The target was a STAS/SEC14 domain-containing protein from Cytophagales, possibly a single domain of it.

Target sequence: MQVPSPDLFSLSYEAELSLVVGRWLQDSEDSDLYPAYRQLLAEAKAHDNCRFWLLDMRQRSWHSVAFAQWFSGLLANQVVREVGAPVFVAYLASEAHRADIESVATEATLRQAAEVEFYPYFFSDEPAARDWLHYYQTHPDQKPSIRQTSEKQRG

Starting minibinder: SEEEELQKIDKMIEKNPDKGIKLLQKMMKKKLSESPDYTPRELKMMAAFLEFQIDELKDSYKVPDEKLEDLKEIAEKLKKAAEEKKKKKKN

Here is the predicted structure of the unmutated complex.
């Protein structure tokens, strides 16, 4: 499986904040998401199995929501198995994509991910996404509310 | 649902990789046989998903390449089906 070029996907670890940060720098095919997740897993494992990820998807299309639902349970299981639980992923998306994702990201879908302690939440505002990640870094016994799907407050 | 079926397959892979591979093969062969009902984009996503699973089986469960050949063939066929549907869409 090919890795995305650095012109498509930027990946870094912010040591002072203990975050893996991945950024899509331009639009690309949805199938490129899987190579990027392999890179994210490798980066997280290289940094003490980091379980707090910021993924900036504002520069790419968000399509195939049905396919995202199809893969989310299995991929969540595999991510948690490799880096440990809980895992928090803040997806930073444009407002138009955030609204579309929220209309199909249901309580049932979030509950399935939460069963393996995988928390994929969506934000349109990067400071809000970072505050959300920081909150759960400093409150390890807290878990996000399943009834809230965007601009998350702690549960 | 498909998500629940995939989670059951993942649990079987963890418990018995040989059996889990056979279940995954069965599911993906069915998807391939239903390829007329899928868009080129969906078929490419299925192929990419299967390639990710092949890497996981190889890297995390140390499955020999010989046992992965049928899954690799299915992934290639899904990609070919996507390209053929892309050509028909132009017509």
């Amino acid at each position: 499986m090919q890795v995305p070029s650095p012109d498509l996907f930027s990946l870094s670890y912010e040591a002072e904040l203990s975050l893996v940060v991945g950024r899509w720098l331009q639009d690309s095919e949805d199938s490129d998401l899987y190579p990027a997740y392999r890179q994210l897993l490798a980066e997280a494992k290289a940094h003490d199995n980091c379980r707090f990820w910021l993924l900036d998807m504002r520069q790419r299309s968000w399509h195939s929501v049905a396919f995202a639902q199809w893969f989310s349970g299995l991929l969540a299981n595999q991510v948690v198995r490799e880096v440990g639980a809980p895992v928090f992923v803040a997806y930073l998306a444009s407002e138009a994509h955030r609204a579309d994702i929220e209309s199909v990201a249901t309580e049932a879908t979030l509950r399935q991910a939460a069963e393996v302690e995988f928390y994929p939440y969506f934000f349109s505002d990067e400071p809000a996404a970072r505050d959300w990640l920081h909150y759960y870094q400093t409150h390890p016994d807290q878990k996000p509310s399943i009834r809230q799907t965007s601009e998350k407050q702690r549960g | 649902s498909e998500e629940e079926e995939l989670q059951k397959i993942d649990k079987m892979i963890e418990k018995n990789p040989d059996k889990g591979i056979k279940l995954l093969q069965k599911m993906m062969k069915k998807k391939l046989s239903e390829s007329p009902d899928y868009t080129p984009r969906e078929l490419k996503m299925m192929a990419a998903f299967l390639e990710f699973q092949i890497d996981e089986l190889k890297d995390s469960y140390k499955v020999p390449d010989e046992k992965l050949e049928d899954l690799k063939e299915i992934a290639e066929k899904l990609k070919k089906a996507a390209e053929e549907k892309k050509k028909k869409k132009k017509n």

All the structures here were modeled, so read every effect on binding as a prediction rather than a measurement.

## Design 1: F52Y

The predicted effect of F52Y, in the binder's third helix, was negative. F52 had rested against the target's Y34, R38 and L75, and tyrosine only adds a hydroxyl to that ring. The variant could not be placed on the target with confidence, however, so there were no reliable new contacts to explain the drop. The starting design stayed as the current lead.

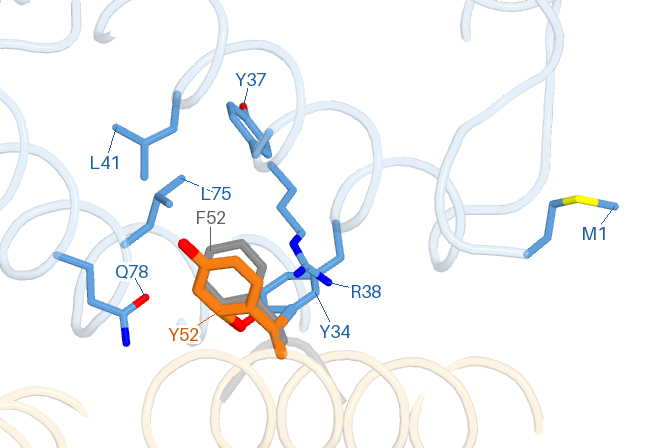
F52Y near target Y34, R38 and L75, with the old side chain in gray, the new one in orange and target residues in blue. Throughout, dashed lines are the polar contacts of just the one model drawn; the description keeps to bonds found in a majority of the models.

## Design 2: E56Y

E56Y, one turn further along the same helix, had a large positive predicted effect. The glutamate had formed a salt bridge with target R38 and touched Q78, but it also sat near the negative charge of E82. Tyrosine lay against Q78 and E82 and hydrogen-bonded to R81, probably turning a repulsion into useful packing.

The surroundings shifted too. Binder D55 picked up a salt bridge to R38, Q7 hydrogen-bonded to the backbone of target S72, and F49 reached target Q69, while binder E2, L6 and K31 left target W70. This became the current lead.

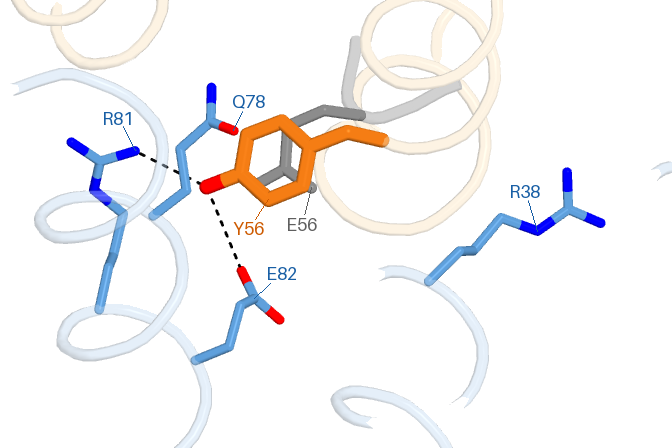
E56Y among target R38, Q78, R81 and E82.

## Design 3: F52Y and Y61W

With F52Y and Y61W added together, the predicted effect was positive. Y52 kept the phenylalanine's target neighbors: Y34, Y37, R38 and L75. At the end of helix 3, Y61 had only grazed target R81, whereas the larger tryptophan ring lay against it. Binder D55 lost its salt bridge to R38.

Since F52Y alone had hurt the starting design, the gain might have come from W61, or Y52 might have fitted better with Y56 present. Both replacements were carried into the current lead.

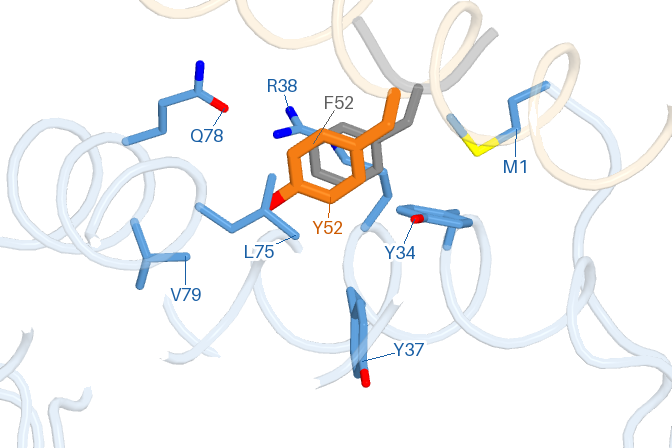
F52Y beside target Y34, Y37, R38 and L75.

## Design 4: Y56E

Reverting position 56 with Y56E was negative in the prediction. Glutamate made salt bridges to target R38 and R81 and still touched Q78, but it again put a negative charge beside E82. Binder E14 also lost its packing and salt bridge with R81. The new ion pairs apparently could not make up for these costs and the missing ring, so Y56 stayed.

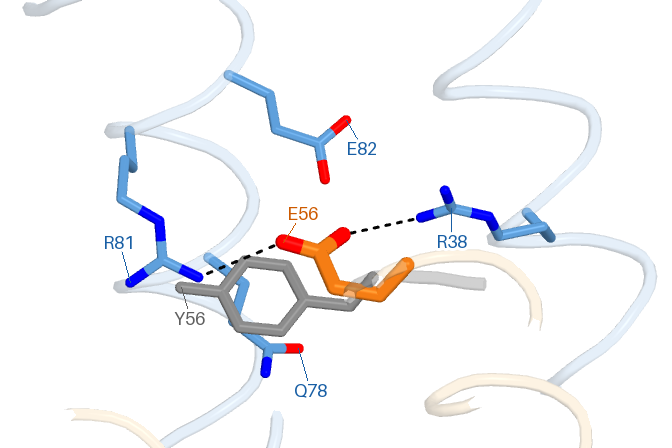
Y56E with target R38, Q78, R81 and E82.

## Design 5: E51V and Y52V

A large negative effect was predicted for E51V with Y52V. Binder E51 had only brushed target M1, and V51 made no lasting contact. V52 still met target Y34 and R38 but no longer reached Y37 or L75. A short side chain probably underfilled this site, although valine is also a poor helix former and either replacement could have contributed. Neither was kept.

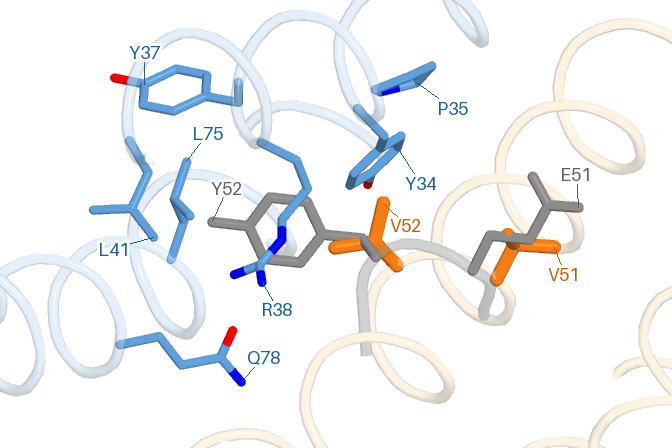
Y52V and E51V, shown with target Y34, Y37, R38 and L75.

## Design 6: R41K and S60L

The pair R41K and S60L gave a positive predicted effect. At the start of helix 3, R41 had made a salt bridge to target D30 and a hydrogen bond to H63, and lysine held neither. Near the other end, S60 had scarcely reached target E82, while leucine settled against both R81 and E82. Binder D10 lost a hydrogen bond to target N77.

Long charged side chains have nonpolar stems that leucine can cover, which makes S60L the likelier source of the gain, though it was not tested alone. The current lead took on both replacements.

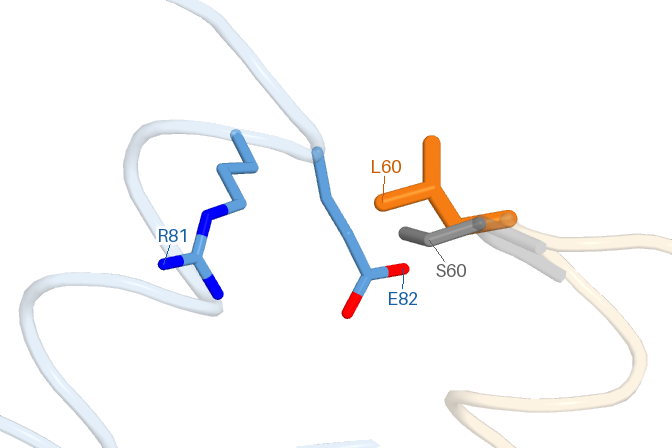
S60L next to target R81 and E82.

## Design 7: M45S

M45S was essentially neutral in the prediction. The methionine, early in helix 3, had lain across target D30, S31 and Y34, and serine was left with only a glancing touch on them. Binder E3 also lost its hydrogen bond to target S72. These contacts seemed to contribute little, but with nothing gained, the current lead kept M45.

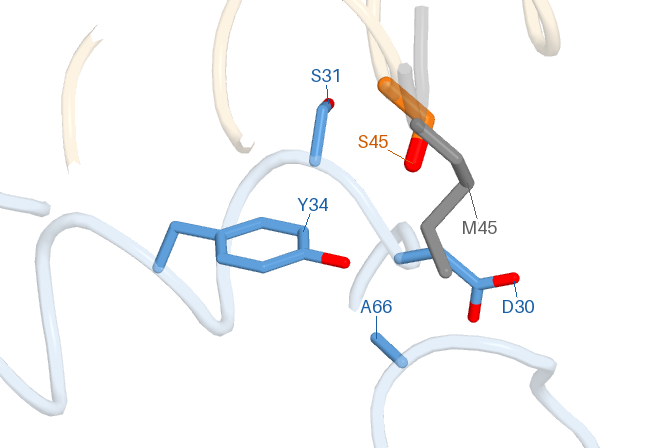
M45S facing target D30, S31 and Y34.

## Design 8: Y52F and D55R

Combining Y52F with D55R had a strongly negative predicted effect. In the current lead, Y52 sat against target Y34, R38 and L75, and D55 also touched R38. The variant had no trustworthy bound arrangement. An arginine beside R38 could have been repelled, and phenylalanine had worked at 52 in earlier leads, so D55R was the more plausible culprit. The two effects could not be separated, and both replacements were dropped.

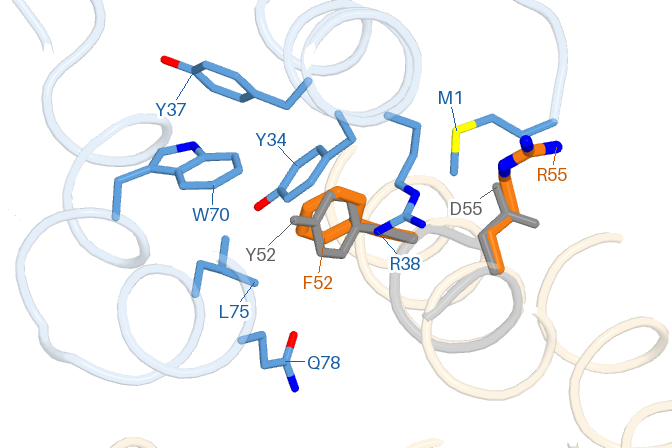
Y52F and D55R laid onto the earlier design's pose, near target Y34, R38 and L75.

## Design 9: E3L and Y56F

For E3L plus Y56F, the predicted effect was large and negative. In helix 1, L3 traded the glutamate's hydrogen bond to target S72 for packing against Q69 and S72. F56 still lay along target Q78 and E82 but had no hydroxyl to bond with R81. Binder W61 gained contact with R81, and M45 slipped off target S31. The missing hydroxyl was a reasonable suspect, though E3L could have shared the blame. The current lead was unchanged.

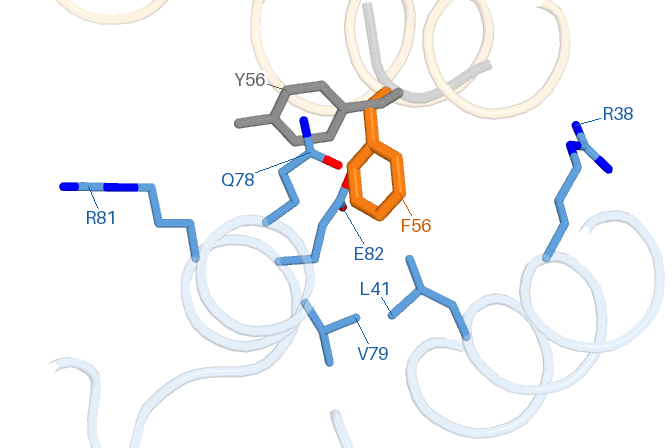
Y56F surrounded by target R38, Q78, R81 and E82.

## Design 10: K44M and Y56F

K44M with Y56F also came out strongly negative in the prediction. Methionine removed the charge that binder K44 had paired with target E29, and phenylalanine removed the hydroxyl that had bonded to R81. The modeled placement was too uncertain to show what took their place. A second large drop involving Y56F strengthened the case for the hydroxyl without isolating it, and the pair was discarded.

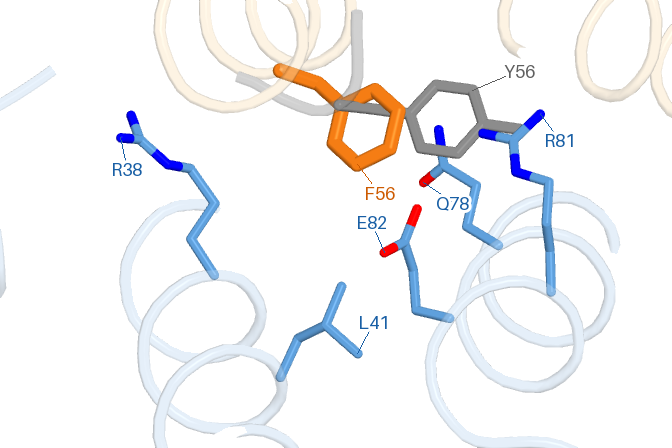
Y56F with target R38, Q78, R81 and E82 nearby.

## Design 11: M45H and Y56T

The prediction for M45H and Y56T was a large negative effect. H45 left target D30 and S31, hydrogen-bonded to Y34, and leaned against Y34, V65 and A66. T56 hydrogen-bonded to target R38 and touched Q78, but no longer reached R81 or E82.

Elsewhere, binder E3 and W61 gained packing with target S72 and R81, respectively, and binder D59 was no longer close to target E82. Position 45 had tolerated serine, so losing the tyrosine ring seemed the likelier cause, though histidine might have brought its own cost. Neither replacement was retained.

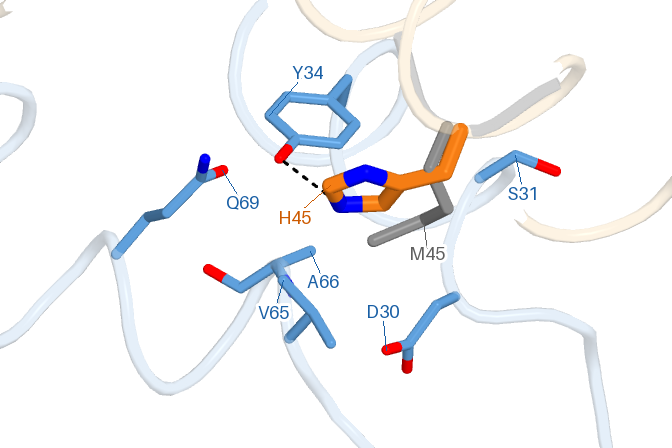
M45H amid target D30, S31, Y34, V65 and A66.

## Design 12: Y52M

On its own, Y52M produced a large negative predicted effect. The tyrosine had filled the space by target Y34, R38 and L75, and with methionine no dependable complex emerged. Methionine is hydrophobic but flexible, and it lacks a flat face to present to a tyrosine or arginine. Together with the valine result, this suggested that the site preferred an aromatic ring. Y52 remained.

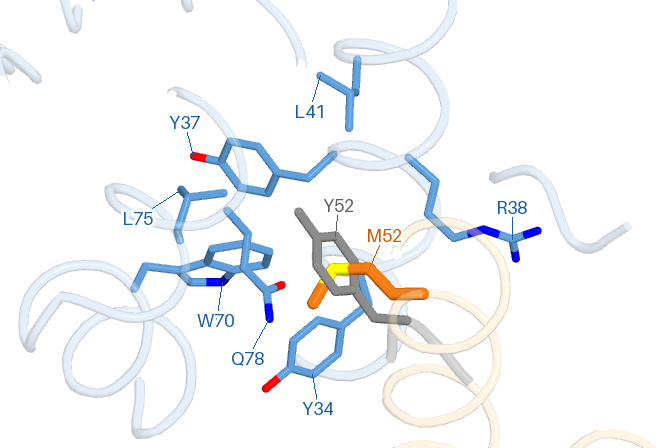
Y52M near target Y34, Y37, R38 and L75.

## Design 13: Q53M and D55E

Q53M and D55E together were strongly negative in their predicted effect. Binder Q53 had hydrogen-bonded to target Q78, a role methionine is poorly suited to. D55 had touched target R38, and glutamate kept the charge on a longer arm. Either the lost bond or the extra length might have mattered, but the variant's position on the target was too doubtful to tell. The current lead stood.

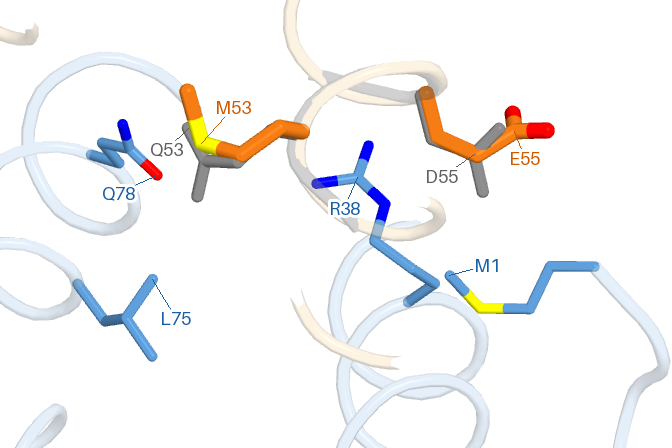
D55E and Q53M laid onto the earlier design's pose, with target R38, L75 and Q78.

## Design 14: E3D and E51R

No appreciable effect was predicted for E3D with E51R. The shorter D3 lost the hydrogen bond to target S72, and binder position 51 had no persistent target contact with either charge. Both positions looked peripheral, and the replacements were not carried forward.

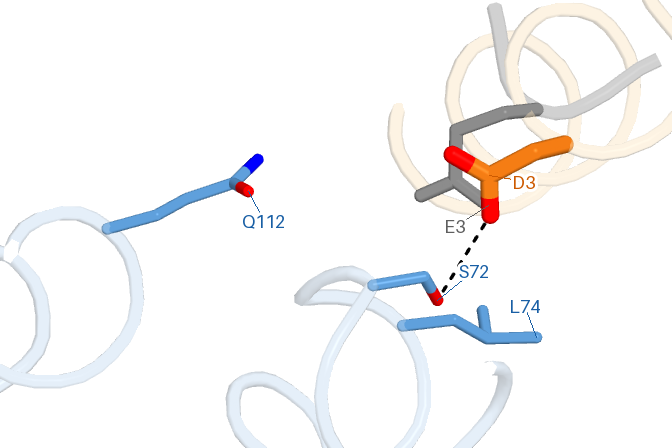
E3D near target S72, L74 and Q112.

## Design 15: L6W

L6W, in helix 1, left predicted binding about where it was. Leucine and tryptophan both rested on target L74. There was apparently room for the larger ring, but it found no additional partner, and the current lead kept L6.

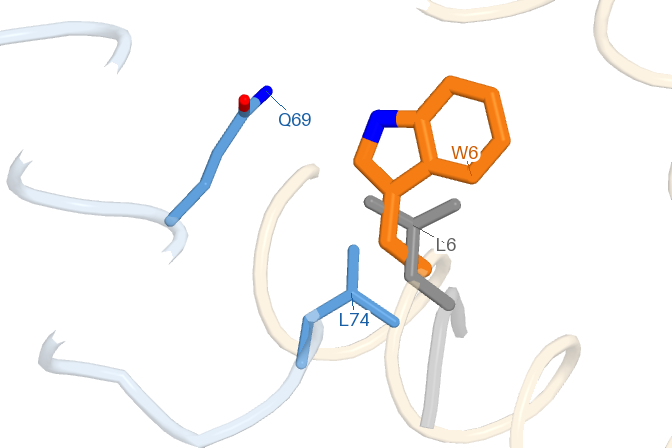
L6W beside target Q69 and L74.

## Design 16: K44M and L60V

The predicted effect turned negative with K44M and L60V. M44 gave up the salt bridge to target E29 and only skimmed S31. V60 still touched target R81 and E82, though with less surface to offer than leucine. Binder W61 gained contact with R81, while M45 lost target Y34. The missing salt bridge, the smaller side chain or both could have accounted for the drop, and neither replacement was adopted.

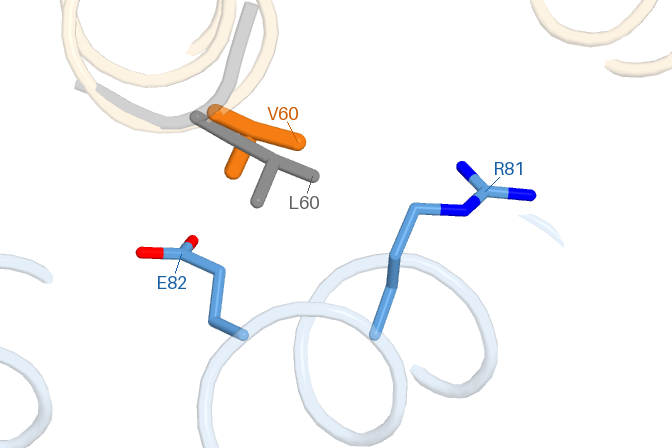
L60V against target R81 and E82.

## Design 17: E3N and L60K

E3N combined with L60K had a large negative predicted effect. N3 hydrogen-bonded to target Q112 instead of S72. K60 stayed against target R81 and E82 and added a salt bridge to E82.

The wider interface rearranged: binder M45, F49 and Q53 gained contact with target F67, W70 and L74, respectively. Binder D10 lost its hydrogen bond to target Q78, M45 left S31, and D59 was no longer near E82. Lysine's charge may have been unwelcome beside R81, but the contacts did not clearly explain so large a drop. The current lead did not change.

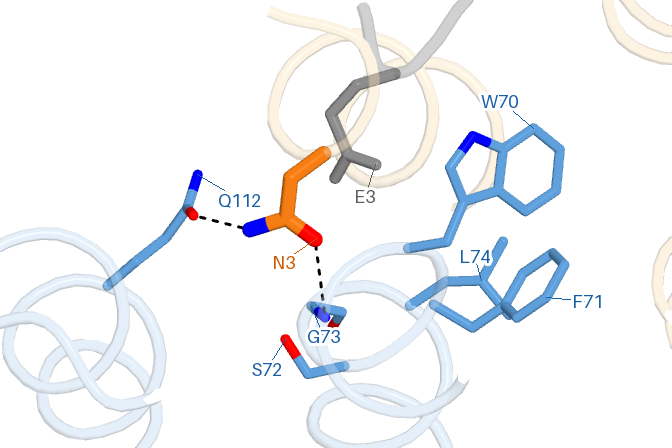
E3N with target S72, L74 and Q112.

## Design 18: D10E

Lengthening an acid in helix 1 with D10E had a negative predicted effect. E10 preserved the aspartate's contact with target L74, hydrogen bond to Q78 and salt bridge to R81, and added packing against Q78. However, binder Y56 lost its hydrogen bond to R81, and E3 lost its bond to target S72. The extra methylene may have disturbed the arrangement around R81, so D10 was kept.

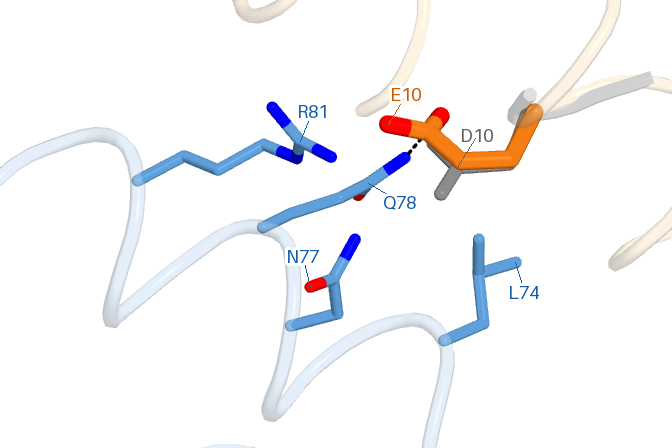
D10E among target L74, N77, Q78 and R81.

## The overall result and what the target favored

Design 6 was the best overall, carrying R41K, F52Y, E56Y, S60L and Y61W. Its predicted effect relative to the start was large and positive, and its interface was modeled with confidence.

Final sequence: SEEEELQKIDKMIEKNPDKGIKLLQKMMKKKLSESPDYTPKELKMMAAFLEYQIDYLKDLWKVPDEKLEDLKEIAEKLKKAAEEKKKKKKN

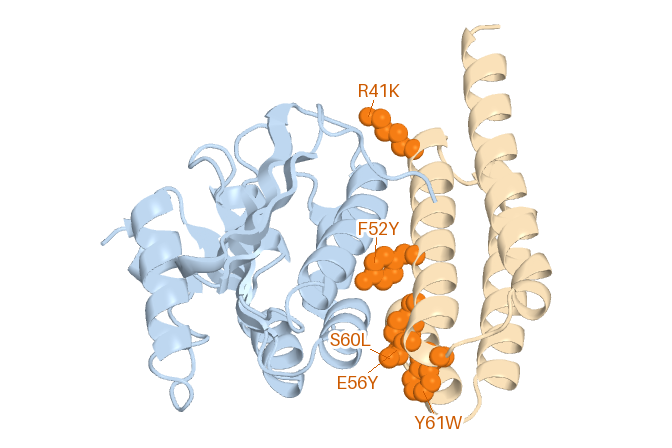
The final complex, with the target in pale blue, the binder in pale orange and side chains that differ from the start as orange spheres.

The predictions favored an interface carried by binder helix 3, with aromatic rings at its center. Tyrosine at 56 had the clearest support, lying along target Q78 and E82 while hydrogen-bonding to R81. Position 52 favored a ring against target Y34, R38 and L75, although tyrosine was not shown to be better than phenylalanine. Binder A48 and F49 also covered target Y34 but were never varied.

Around target R81, the predictions favored a short aspartate at binder position 10 and, less certainly, leucine at 60. Binder K44 opposite target E29, Q53 bonding to Q78, and D55 beside R38 looked worth preserving, though they were changed only in pairs with other replacements. Binder positions 3, 6, 45 and 51 each tolerated some change.

The things to avoid, by these predictions, were a nonaromatic residue at 52, an acid at 56 beside target E82, and a longer acid at 10. Losing the hydroxyl at 56 and putting positive charges at 55 or 60, close to the target's arginines, were probably also unfavorable.